# Substitutions in a minibinder against a DUF4262 domain-containing protein

The target is a DUF4262 domain-containing protein from Pseudonocardiaceae.

Target sequence: MSAVTTDSYADASRTPRPAPRRAPASPVDAVLSPEEAELKEWMLEQAQTRGNAVISVQPGDGVGNFEFTAGAWRTHGVAEAVVIGLPRPMGTVLLDAYVDRAATGEQFRIGVPYEDFFDGVPVLFQKVAERYYPQYFGSAFLLYPMGDFPALQIVVPTPQGQWPWSPDAPPGFRRWQPVLTDTGQPDLA

Starting binder sequence: MIRARLDKLKDGSYRAIIEADDNGKEITIEFELNEDGEVEPDPADQWVIELAARLSGLDLPFPDPER

Folding the sequences together gives this model.
Amino acid sequence: MSAVTTDSYADASRTPRPAPRRAPASPVDAVLSPEEAELKEWMLEQAQTRGNAVISVQPGDGVGNFEFTAGAWRTHGVAEAVVIGLPRPMGTVLLDAYVDRAATGEQFRIGVPYEDFFDGVPVLFQKVAERYYPQYFGSAFLLYPMGDFPALQIVVPTPQGQWPWSPDAPPGFRRWQPVLTDTGQPDLA
Amino acid sequence: MIRARLDKLKDGSYRAIIEADDNGKEITIEFELNEDGEVEPDPADQWVIELAARLSGLDLPFPDPER
């Protein structure tokens, strides 16, 4: 048992002094597969060039397709966001608009309808419970290995204005677009 | 602002157009009514087509889900 164990990449007593040879990559990069490192680099490049990376997921089994940001927190200090149930690239368009506005300092209140993302259709913001991060922000963990980022869900109604919790919501809409709060209930203003 | 509209074309087909003012992105979906005169959208496109129809004031004949 190593009694003086620190992180092997941060442990100066175990790491040979950088000689004329180049030092190894950072400890985070050293634990990533080549594919994961490439994806991380792509996400960082997207965040730098477009303001954030947007990832699309098609989970199947009657669960709504979703899109989420990665890099908005790192680049702009604004919450990451997920939208469920919009076709690609509509979710990307919405998420890009959110990040652009949030990056200017605009704050989005939980449970307040915002009618200026879509003409004629409001959206609502909800806080995402951390237990949902692996399912709904999976590749964001390449940027944030400890899951230490704030996240919002942008809840989108039907084109007729029904929310997942509306009494007249279509059958199955709540399963299709789950509300990712701690309680599963919306926090309304 | 994301805006949507639905255009009916001369050949009887439809075009749903969604535009994002802030970044200039545009999504276009073309479709036709089926033999029963109803919309049969790809499930991935249905939300967009319904929004575009609503905002353009057009009542498209979607199939009754009970049929």
């Amino acid at each position: 048992m190593s009694a003086v164990t620190t992180d092997s990449y941060a442990d100066a007593s175990r790491t040979p002094r950088p000689a004329p040879r180049r030092a190894p990559a950072s400890p985070v990069d050293a634990v990533l597969s080549p594919e994961e490192a490439e994806l991380k680099e792509w996400m960082l490049e997207q965040a730098q060039t477009r303001g954030n990376a947007v990832i699309s997921v098609q989970p199947g089994d009657g669960v709504g397709n979703f899109e989420f940001t990665a890099g908005a927190w790192r680049t702009h200090g604004v919450a990451e966001a997920v939208v469920i149930g919009l076709p690609r690239p509509m979710g990307t368009v919405l998420l890009d608009a959110y990040v652009d506005r949030a990056a200017t300092g605009e704050q989005f209140r939980i449970g307040v309808p915002y009618e200026d993302f879509f003409d004629g259709v409001p959206v609502l913001f909800q806080k995402v419970a951390e237990r949902y991060y692996p399912q709904y922000f999976g590749s964001a963990f390449l940027l944030y290995p400890m899951g230490d980022f704030p996240a919002l869900q942008i809840v989108v109604p039907t084109p007729q204005g029904q929310w997942p919790w509306s009494p007249d919501a279509p059958p199955g809409f709540r399963r299709w677009q789950p509300v990712l709060t701690d309680t599963g209930q919306p926090d309304l203003a | 602002m994301i805006r949507a509209r639905l255009d009916k074309l001369k050949d009887g087909s439809y075009r749903a157009i969604i535009e994002a003012d802030d970044n200039g992105k545009e999504i276009t979906i073309e479709f036709e009514l089926n033999e029963d005169g109803e919309v049969e959208p790809d499930p991935a496109d249905q939300w967009v087509i319904e929004l575009a129809a609503r905002l353009s004031g057009l009542d498209l004949p979607f199939p009754d889900p009970e049929r």

All structures and effects described here are model predictions, untested by experiment.

## Round 1

The binder substitutions p.Leu51Ile and p.Arg54Tyr are predicted to weaken binding. In the parent, initially the starting design, helical Leu51 rests against target Val121 and Pro159, while Arg54 hydrogen-bonds to the backbone of target Gly120 and Pro159. The variant has no reliable pose; branched isoleucine and rigid tyrosine may fit these loops poorly.

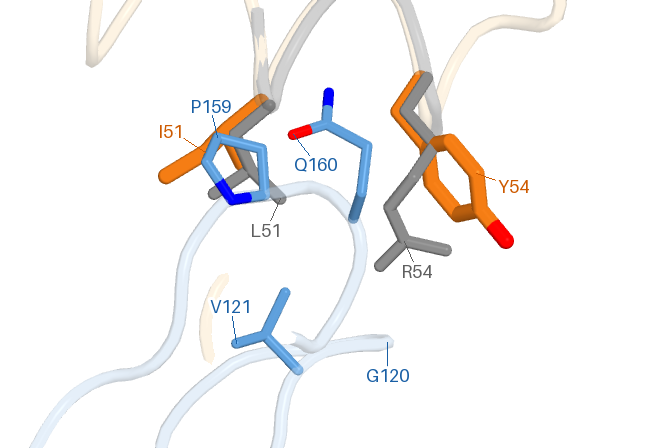
Substitutions p.Leu51Ile and p.Arg54Tyr overlaid on the parent's pose near target Gly120, Val121 and Pro159, with old side chains gray, new ones orange and target residues blue. Each close-up shows one of several predicted models, with close polar atoms joined by dashes; only those that persist from model to model count as bonds in the text.

## Round 2

With p.Leu51Arg and p.Arg54Gly, predicted affinity is lower. Arginine brings charge to a nonpolar contact, while glycine removes the hydrogen-bonding side chain and tends to destabilize helices. Either could explain the uncertain docking.

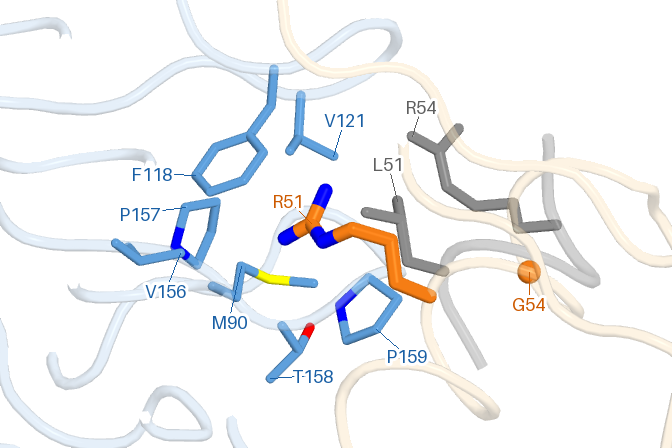
Substitutions p.Leu51Arg and p.Arg54Gly near target Phe118, Val121 and Pro159.

## Round 3

The pair p.Asn23Tyr and p.Arg54Asp is inferior by the score, and its placement is unresolved. Binder loop residue Asn23 has no persistent contact to lose, so suspicion falls on aspartate, which cannot donate hydrogen bonds to the target backbone as arginine does.

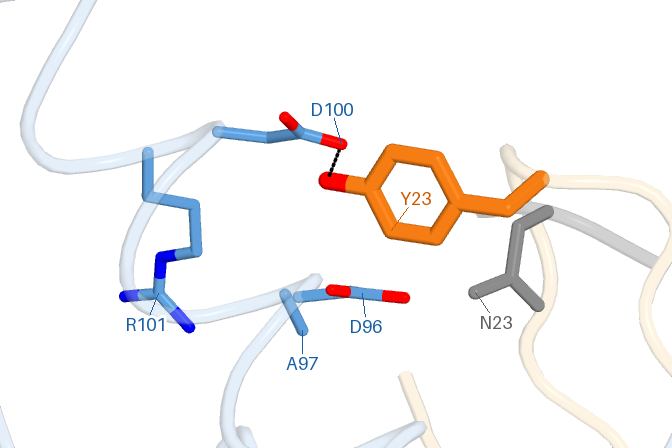
Substitution p.Asn23Tyr near target Asp96, Asp100 and Arg101.

## Round 4

Combining p.Ile27Ala and p.Trp47Leu lowers predicted affinity. The parent's strand residue Ile27 touches target Pro89. Its helical Trp47 lies against target Leu86, Met90, Phe118, Val156 and Pro159 and hydrogen-bonds to the Pro157 backbone. Both replacements shed nonpolar surface and leucine cannot form that bond, plausibly explaining why no dependable pose emerges.

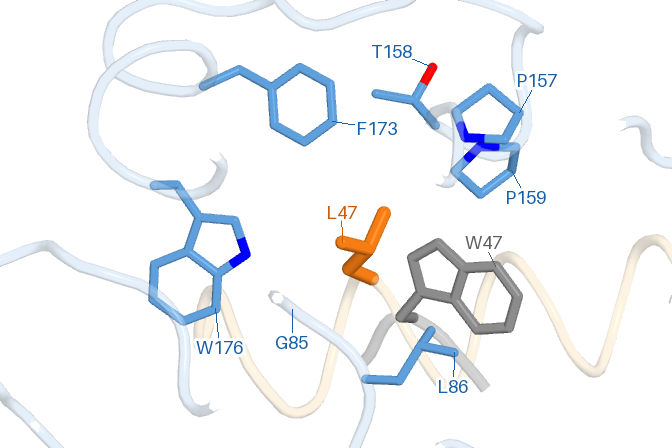
Substitution p.Trp47Leu near target Leu86, Pro157 and Pro159.

## Round 5

Substitutions p.Ile2Tyr and p.Trp47Met are expected to weaken binding. In the binder's first strand, Ile2 contacts target Val93, Leu94 and Phe118 and pairs backbone to backbone with Phe117 and Asp119. The variant docks ambiguously, perhaps because tyrosine crowds this site or methionine lacks tryptophan's ring and hydrogen-bond donor.

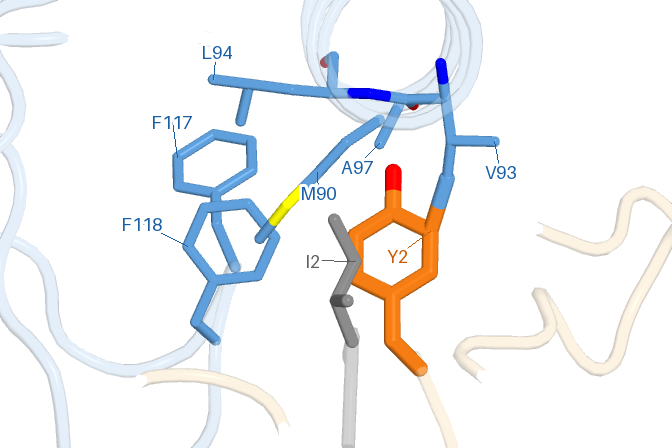
Substitution p.Ile2Tyr near target Val93, Leu94 and Phe118.

## Round 6

A variant carrying p.Met1Tyr and p.Ala20Ile is inferior by the score. The parent's Met1 lies along target Asp116, Phe118 and Asp119, and its strand residue Ala20 grazes target Val93. Both side chains grow, but without a trustworthy pose any crowding is conjecture.

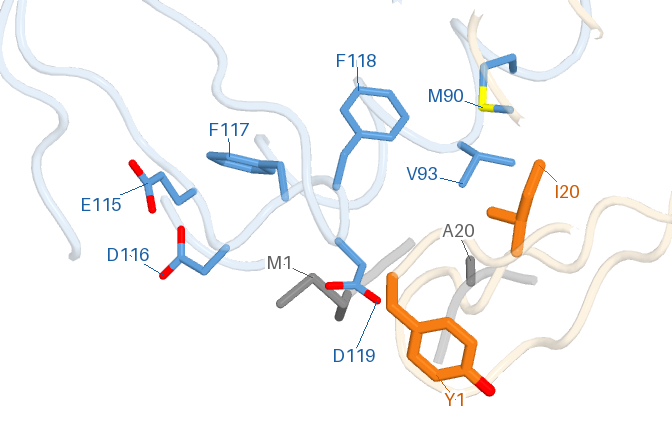
Substitutions p.Met1Tyr and p.Ala20Ile overlaid on the parent's pose near target Val93, Asp116 and Asp119.

## Round 7

Together, p.Met1Tyr and p.Lys25Leu are predicted to strengthen binding, and this variant becomes the parent. Binder Tyr1 keeps methionine's contacts and adds a hydrogen bond to target Asp119. In a binder loop, Lys25 skims target Val93 and Asp96, whereas Leu25 lightly meets Pro89 and Val93, nonpolar partners suited to leucine. Either change may help, and the tolerance of Tyr1 points to Ile20 as the liability in round 6.

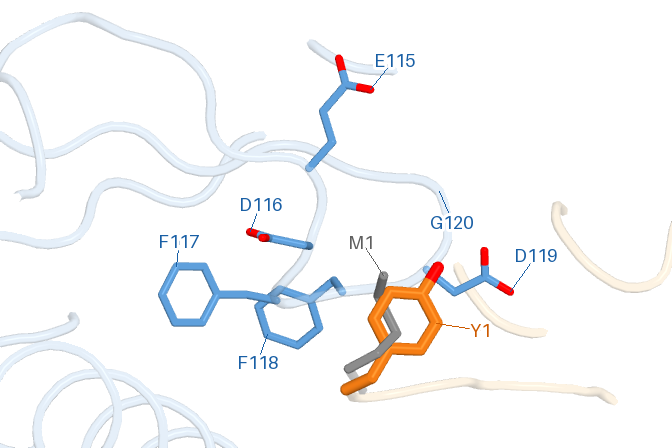
Substitution p.Met1Tyr near target Asp116, Phe118 and Asp119.

## Round 8

Predicted affinity is much lower with p.Pro43Met and p.Trp47Leu, and the binder cannot be placed reliably. Its Pro43, at the start of the helix, makes no lasting target contact. Losing the broad packing and hydrogen bond of Trp47 is the likelier cause, although proline may also shape the helix.

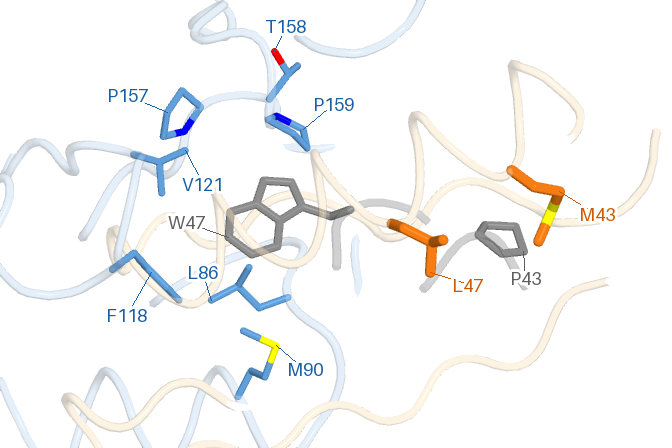
Substitutions p.Pro43Met and p.Trp47Leu overlaid on the parent's pose near target Leu86, Phe118 and Pro159.

## Round 9

The combination of p.Tyr1Glu and p.Arg54Glu is far inferior by the score. No clear pose results. Binder Glu1 would face acidic target Asp116 and Asp119, and Glu54 would face backbone carbonyls, so repulsion is plausible at both sites.

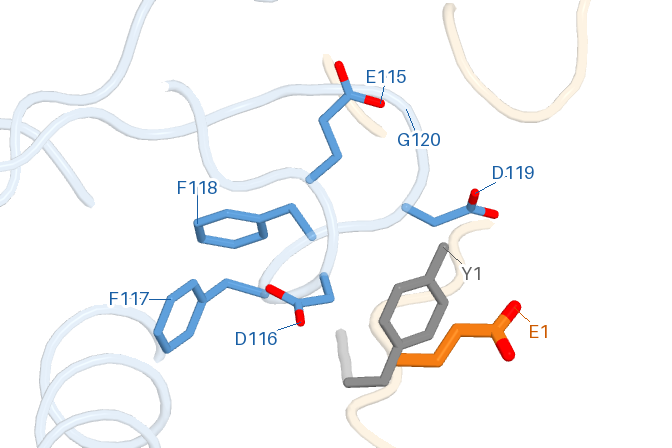
Substitution p.Tyr1Glu overlaid on the parent's pose near target Glu115, Asp116 and Asp119.

## Round 10

Introducing p.Trp47Tyr and p.Arg54Phe is predicted to weaken binding greatly. Tyrosine is aromatic but smaller than tryptophan, with a differently placed donor, and phenylalanine cannot reproduce arginine's hydrogen bonds. The docking is too uncertain to separate these effects.

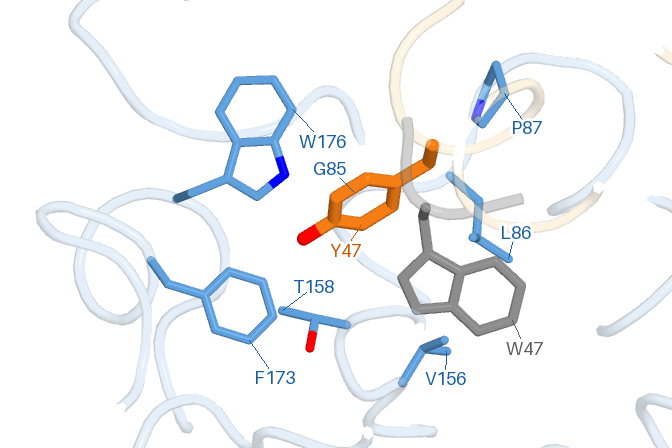
Substitution p.Trp47Tyr near target Leu86, Val156 and Thr158.

## Round 11

With p.Ile18Val and p.Arg54Lys, predicted affinity is essentially unchanged, and the parent stays. Binder strand residue Val18 still reaches target Met90, although binder Val48 loses that contact. Lys54 preserves the hydrogen bonds to target Gly120 and Pro159 and also leans on Pro159, suggesting that a long, positive donor suffices.

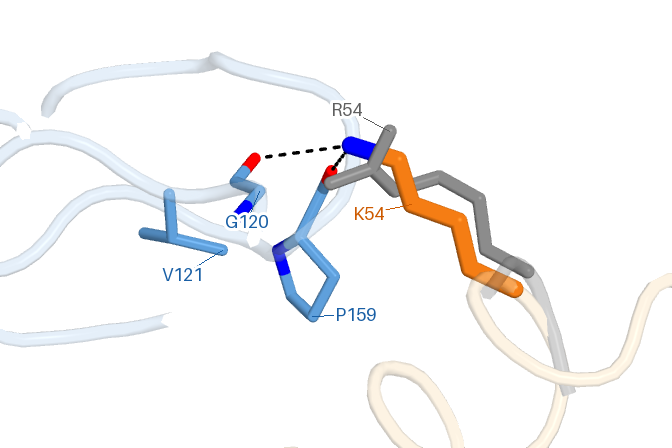
Substitution p.Arg54Lys near target Gly120, Val121 and Pro159.

## Round 12

Substitutions p.Ile2Glu and p.Leu51Gln sharply reduce predicted affinity. The parent's Ile2 sits against target Val93 and Phe118, and its Leu51 against target Pro159. Polar groups are costly to bury on such surfaces, which may explain the lack of a settled pose.

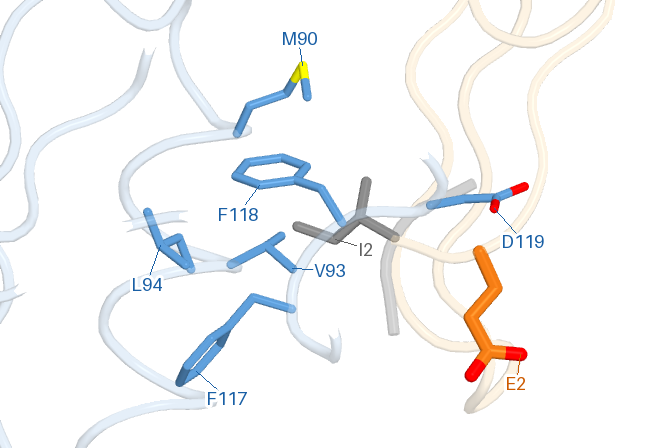
Substitution p.Ile2Glu overlaid on the parent's pose near target Val93, Leu94 and Phe118.

## Round 13

By the score, p.Ile2Gln with p.Arg3Glu is markedly inferior, and the binding mode is undefined. Glutamine makes the binder's nonpolar strand contact polar, while glutamate replaces an arginine lying against target Asp119. Poorer packing and charge repulsion could both contribute.

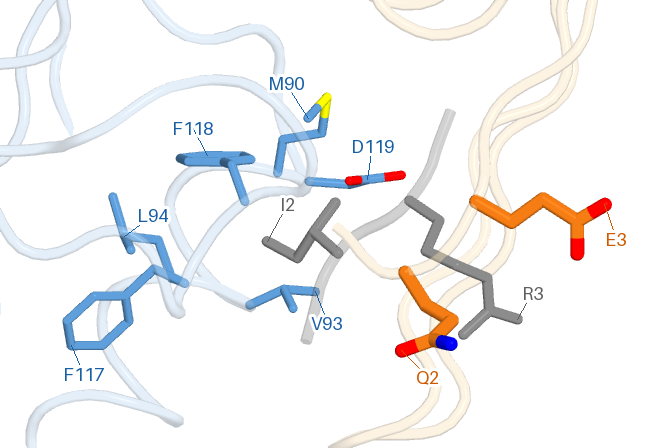
Substitutions p.Ile2Gln and p.Arg3Glu overlaid on the parent's pose near target Val93, Phe118 and Asp119.

## Round 14

The pair p.Tyr1Phe and p.Arg54Lys is comparable by the score and is not adopted. Binder Phe1 keeps tyrosine's packing but loses the hydrogen bond to target Asp119, while Lys54 again maintains arginine's bonds. The tyrosine hydroxyl therefore appears dispensable.

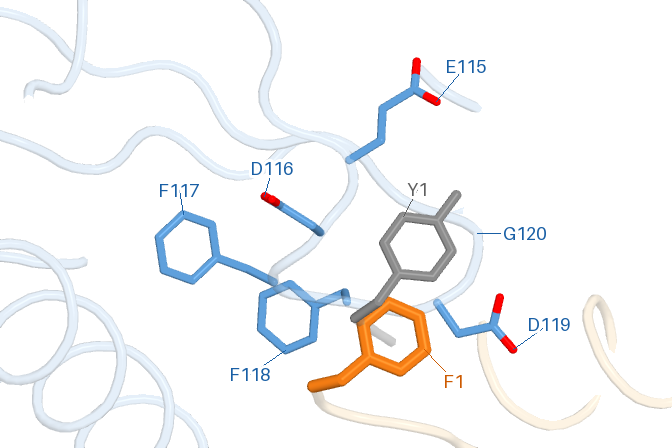
Substitution p.Tyr1Phe near target Asp116, Phe118 and Asp119.

## Round 15

Predicted affinity is much higher with p.Tyr1Phe and p.Pro65Tyr, and both are carried forward. Binder Pro65, in the C-terminal loop, has no stable contact, whereas Tyr65 nestles against target Pro170, Gly172, Phe173 and Trp176 and forms a main-chain hydrogen bond with Pro171. The pose moves: binder Asp64 and Glu66 reach target Pro171, Phe1 adds target Phe117, and Val48 leaves target Met90.

Since Phe1 brings no evident gain in round 14, Tyr65 is probably responsible. Its ring suits this aromatic patch, and unlike proline it has a backbone NH to donate.

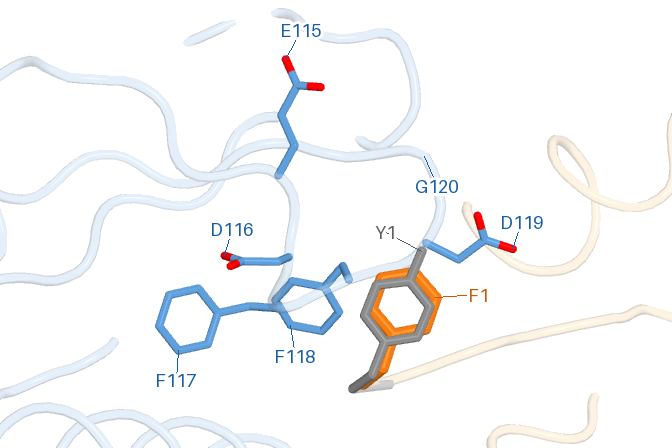
Substitution p.Tyr1Phe near target Asp116, Phe117 and Phe118.

## Round 16

Adding p.Ala20Met and p.Pro43Trp is predicted to weaken binding substantially. Binder Met20 extends alanine's contact with target Val93 to Pro89 and Met90, and Trp43 touches target Trp176, as proline does in the parent. Binder Trp47 gains target Met90 and Arg54 gains packing against Pro159, while binder Ile27 and Leu55 lose target Met90 and Asp119, respectively. These contacts do not readily explain so large a decline.

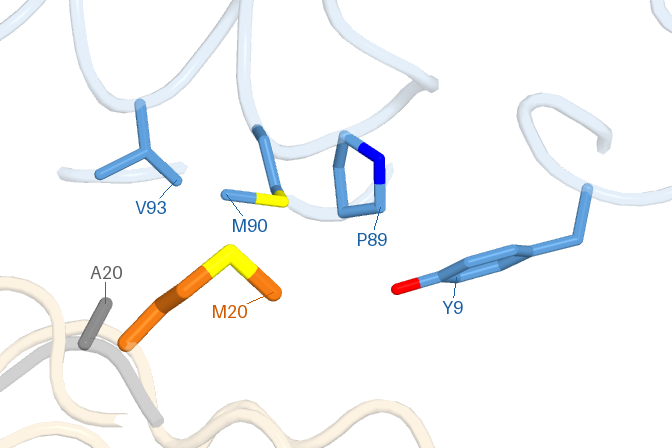
Substitution p.Ala20Met near target Pro89, Met90 and Val93.

## Round 17

The variant with p.Phe1Met and p.Val48Ala is superior by the score and replaces the parent. Binder Met1 gives up target Phe117 but retains the other contacts. Helical Ala48 keeps valine's contact with target Pro87 and adds Met90. Binder Trp47 also gains target Met90 and Arg54 settles against Pro159, while Ala20 loses target Val93. Small, helix-favoring alanine may let the helix sit closer, though its effect is not isolated.

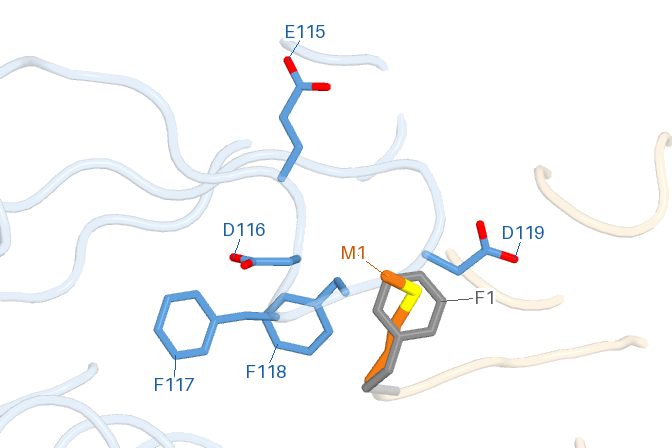
Substitution p.Phe1Met near target Asp116, Phe117 and Phe118.

## Round 18

In this parent, p.Ile27Ala and p.Trp47Leu give much lower predicted affinity. Binder Ala27 keeps target Pro89 but loses Met90. Leu47 retains target Leu86 and Val156 and gains Gly85 and Phe173, but forfeits Met90, Phe118, Pro159 and the Pro157 hydrogen bond. As the binder repositions, its Leu51 gains target Val121, while Ile2 and Leu25 lose target Met90 and Pro89, respectively. The smaller side chains apparently cannot sustain the central packing.

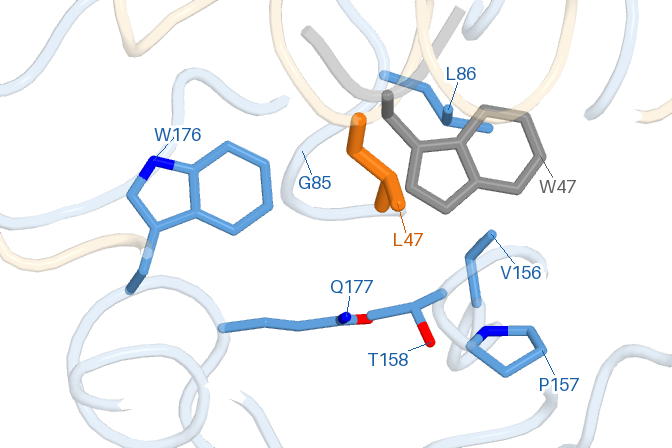
Substitution p.Trp47Leu near target Leu86, Val156 and Pro157.

## Final design and target preferences

The best design comes from round 17 and differs from the start by p.Lys25Leu, p.Val48Ala and p.Pro65Tyr. It is far superior by the score, and its interface is modelled with confidence.

Final binder sequence: MIRARLDKLKDGSYRAIIEADDNGLEITIEFELNEDGEVEPDPADQWAIELAARLSGLDLPFPDYER

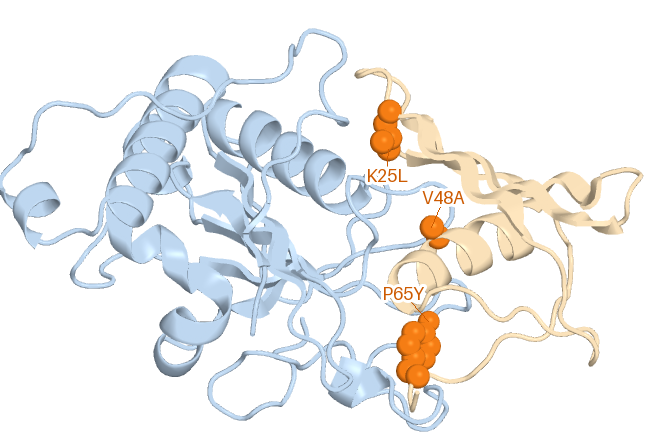
The final complex, with the target pale blue, the binder pale orange and side chains differing from the start as orange spheres.

The predictions favor a largely nonpolar interface secured by hydrogen bonds to the target backbone. Binder Trp47 bridges target Leu86, Met90, Phe118, Val156 and Pro159 while bonding to Pro157, and binder Ile2 contacts target Met90, Val93 and Phe118 while pairing with the adjoining loop. Binder position 54 suits arginine or lysine, directed at target Gly120 and Pro159. Binder Tyr65, reaching target Phe173 and Trp176, accompanies the largest gain.

Around these anchors, the models favor aliphatic binder residues at 18, 25, 27 and 51, alanine at 48, and methionine or an aromatic residue at 1. They disfavor smaller residues at 47, polar or bulky ones at 2, enlargement at 20, and acidic side chains near target Asp116, Asp119 or the Gly120 backbone. Because every round pairs two substitutions, these preferences for individual positions remain inferences.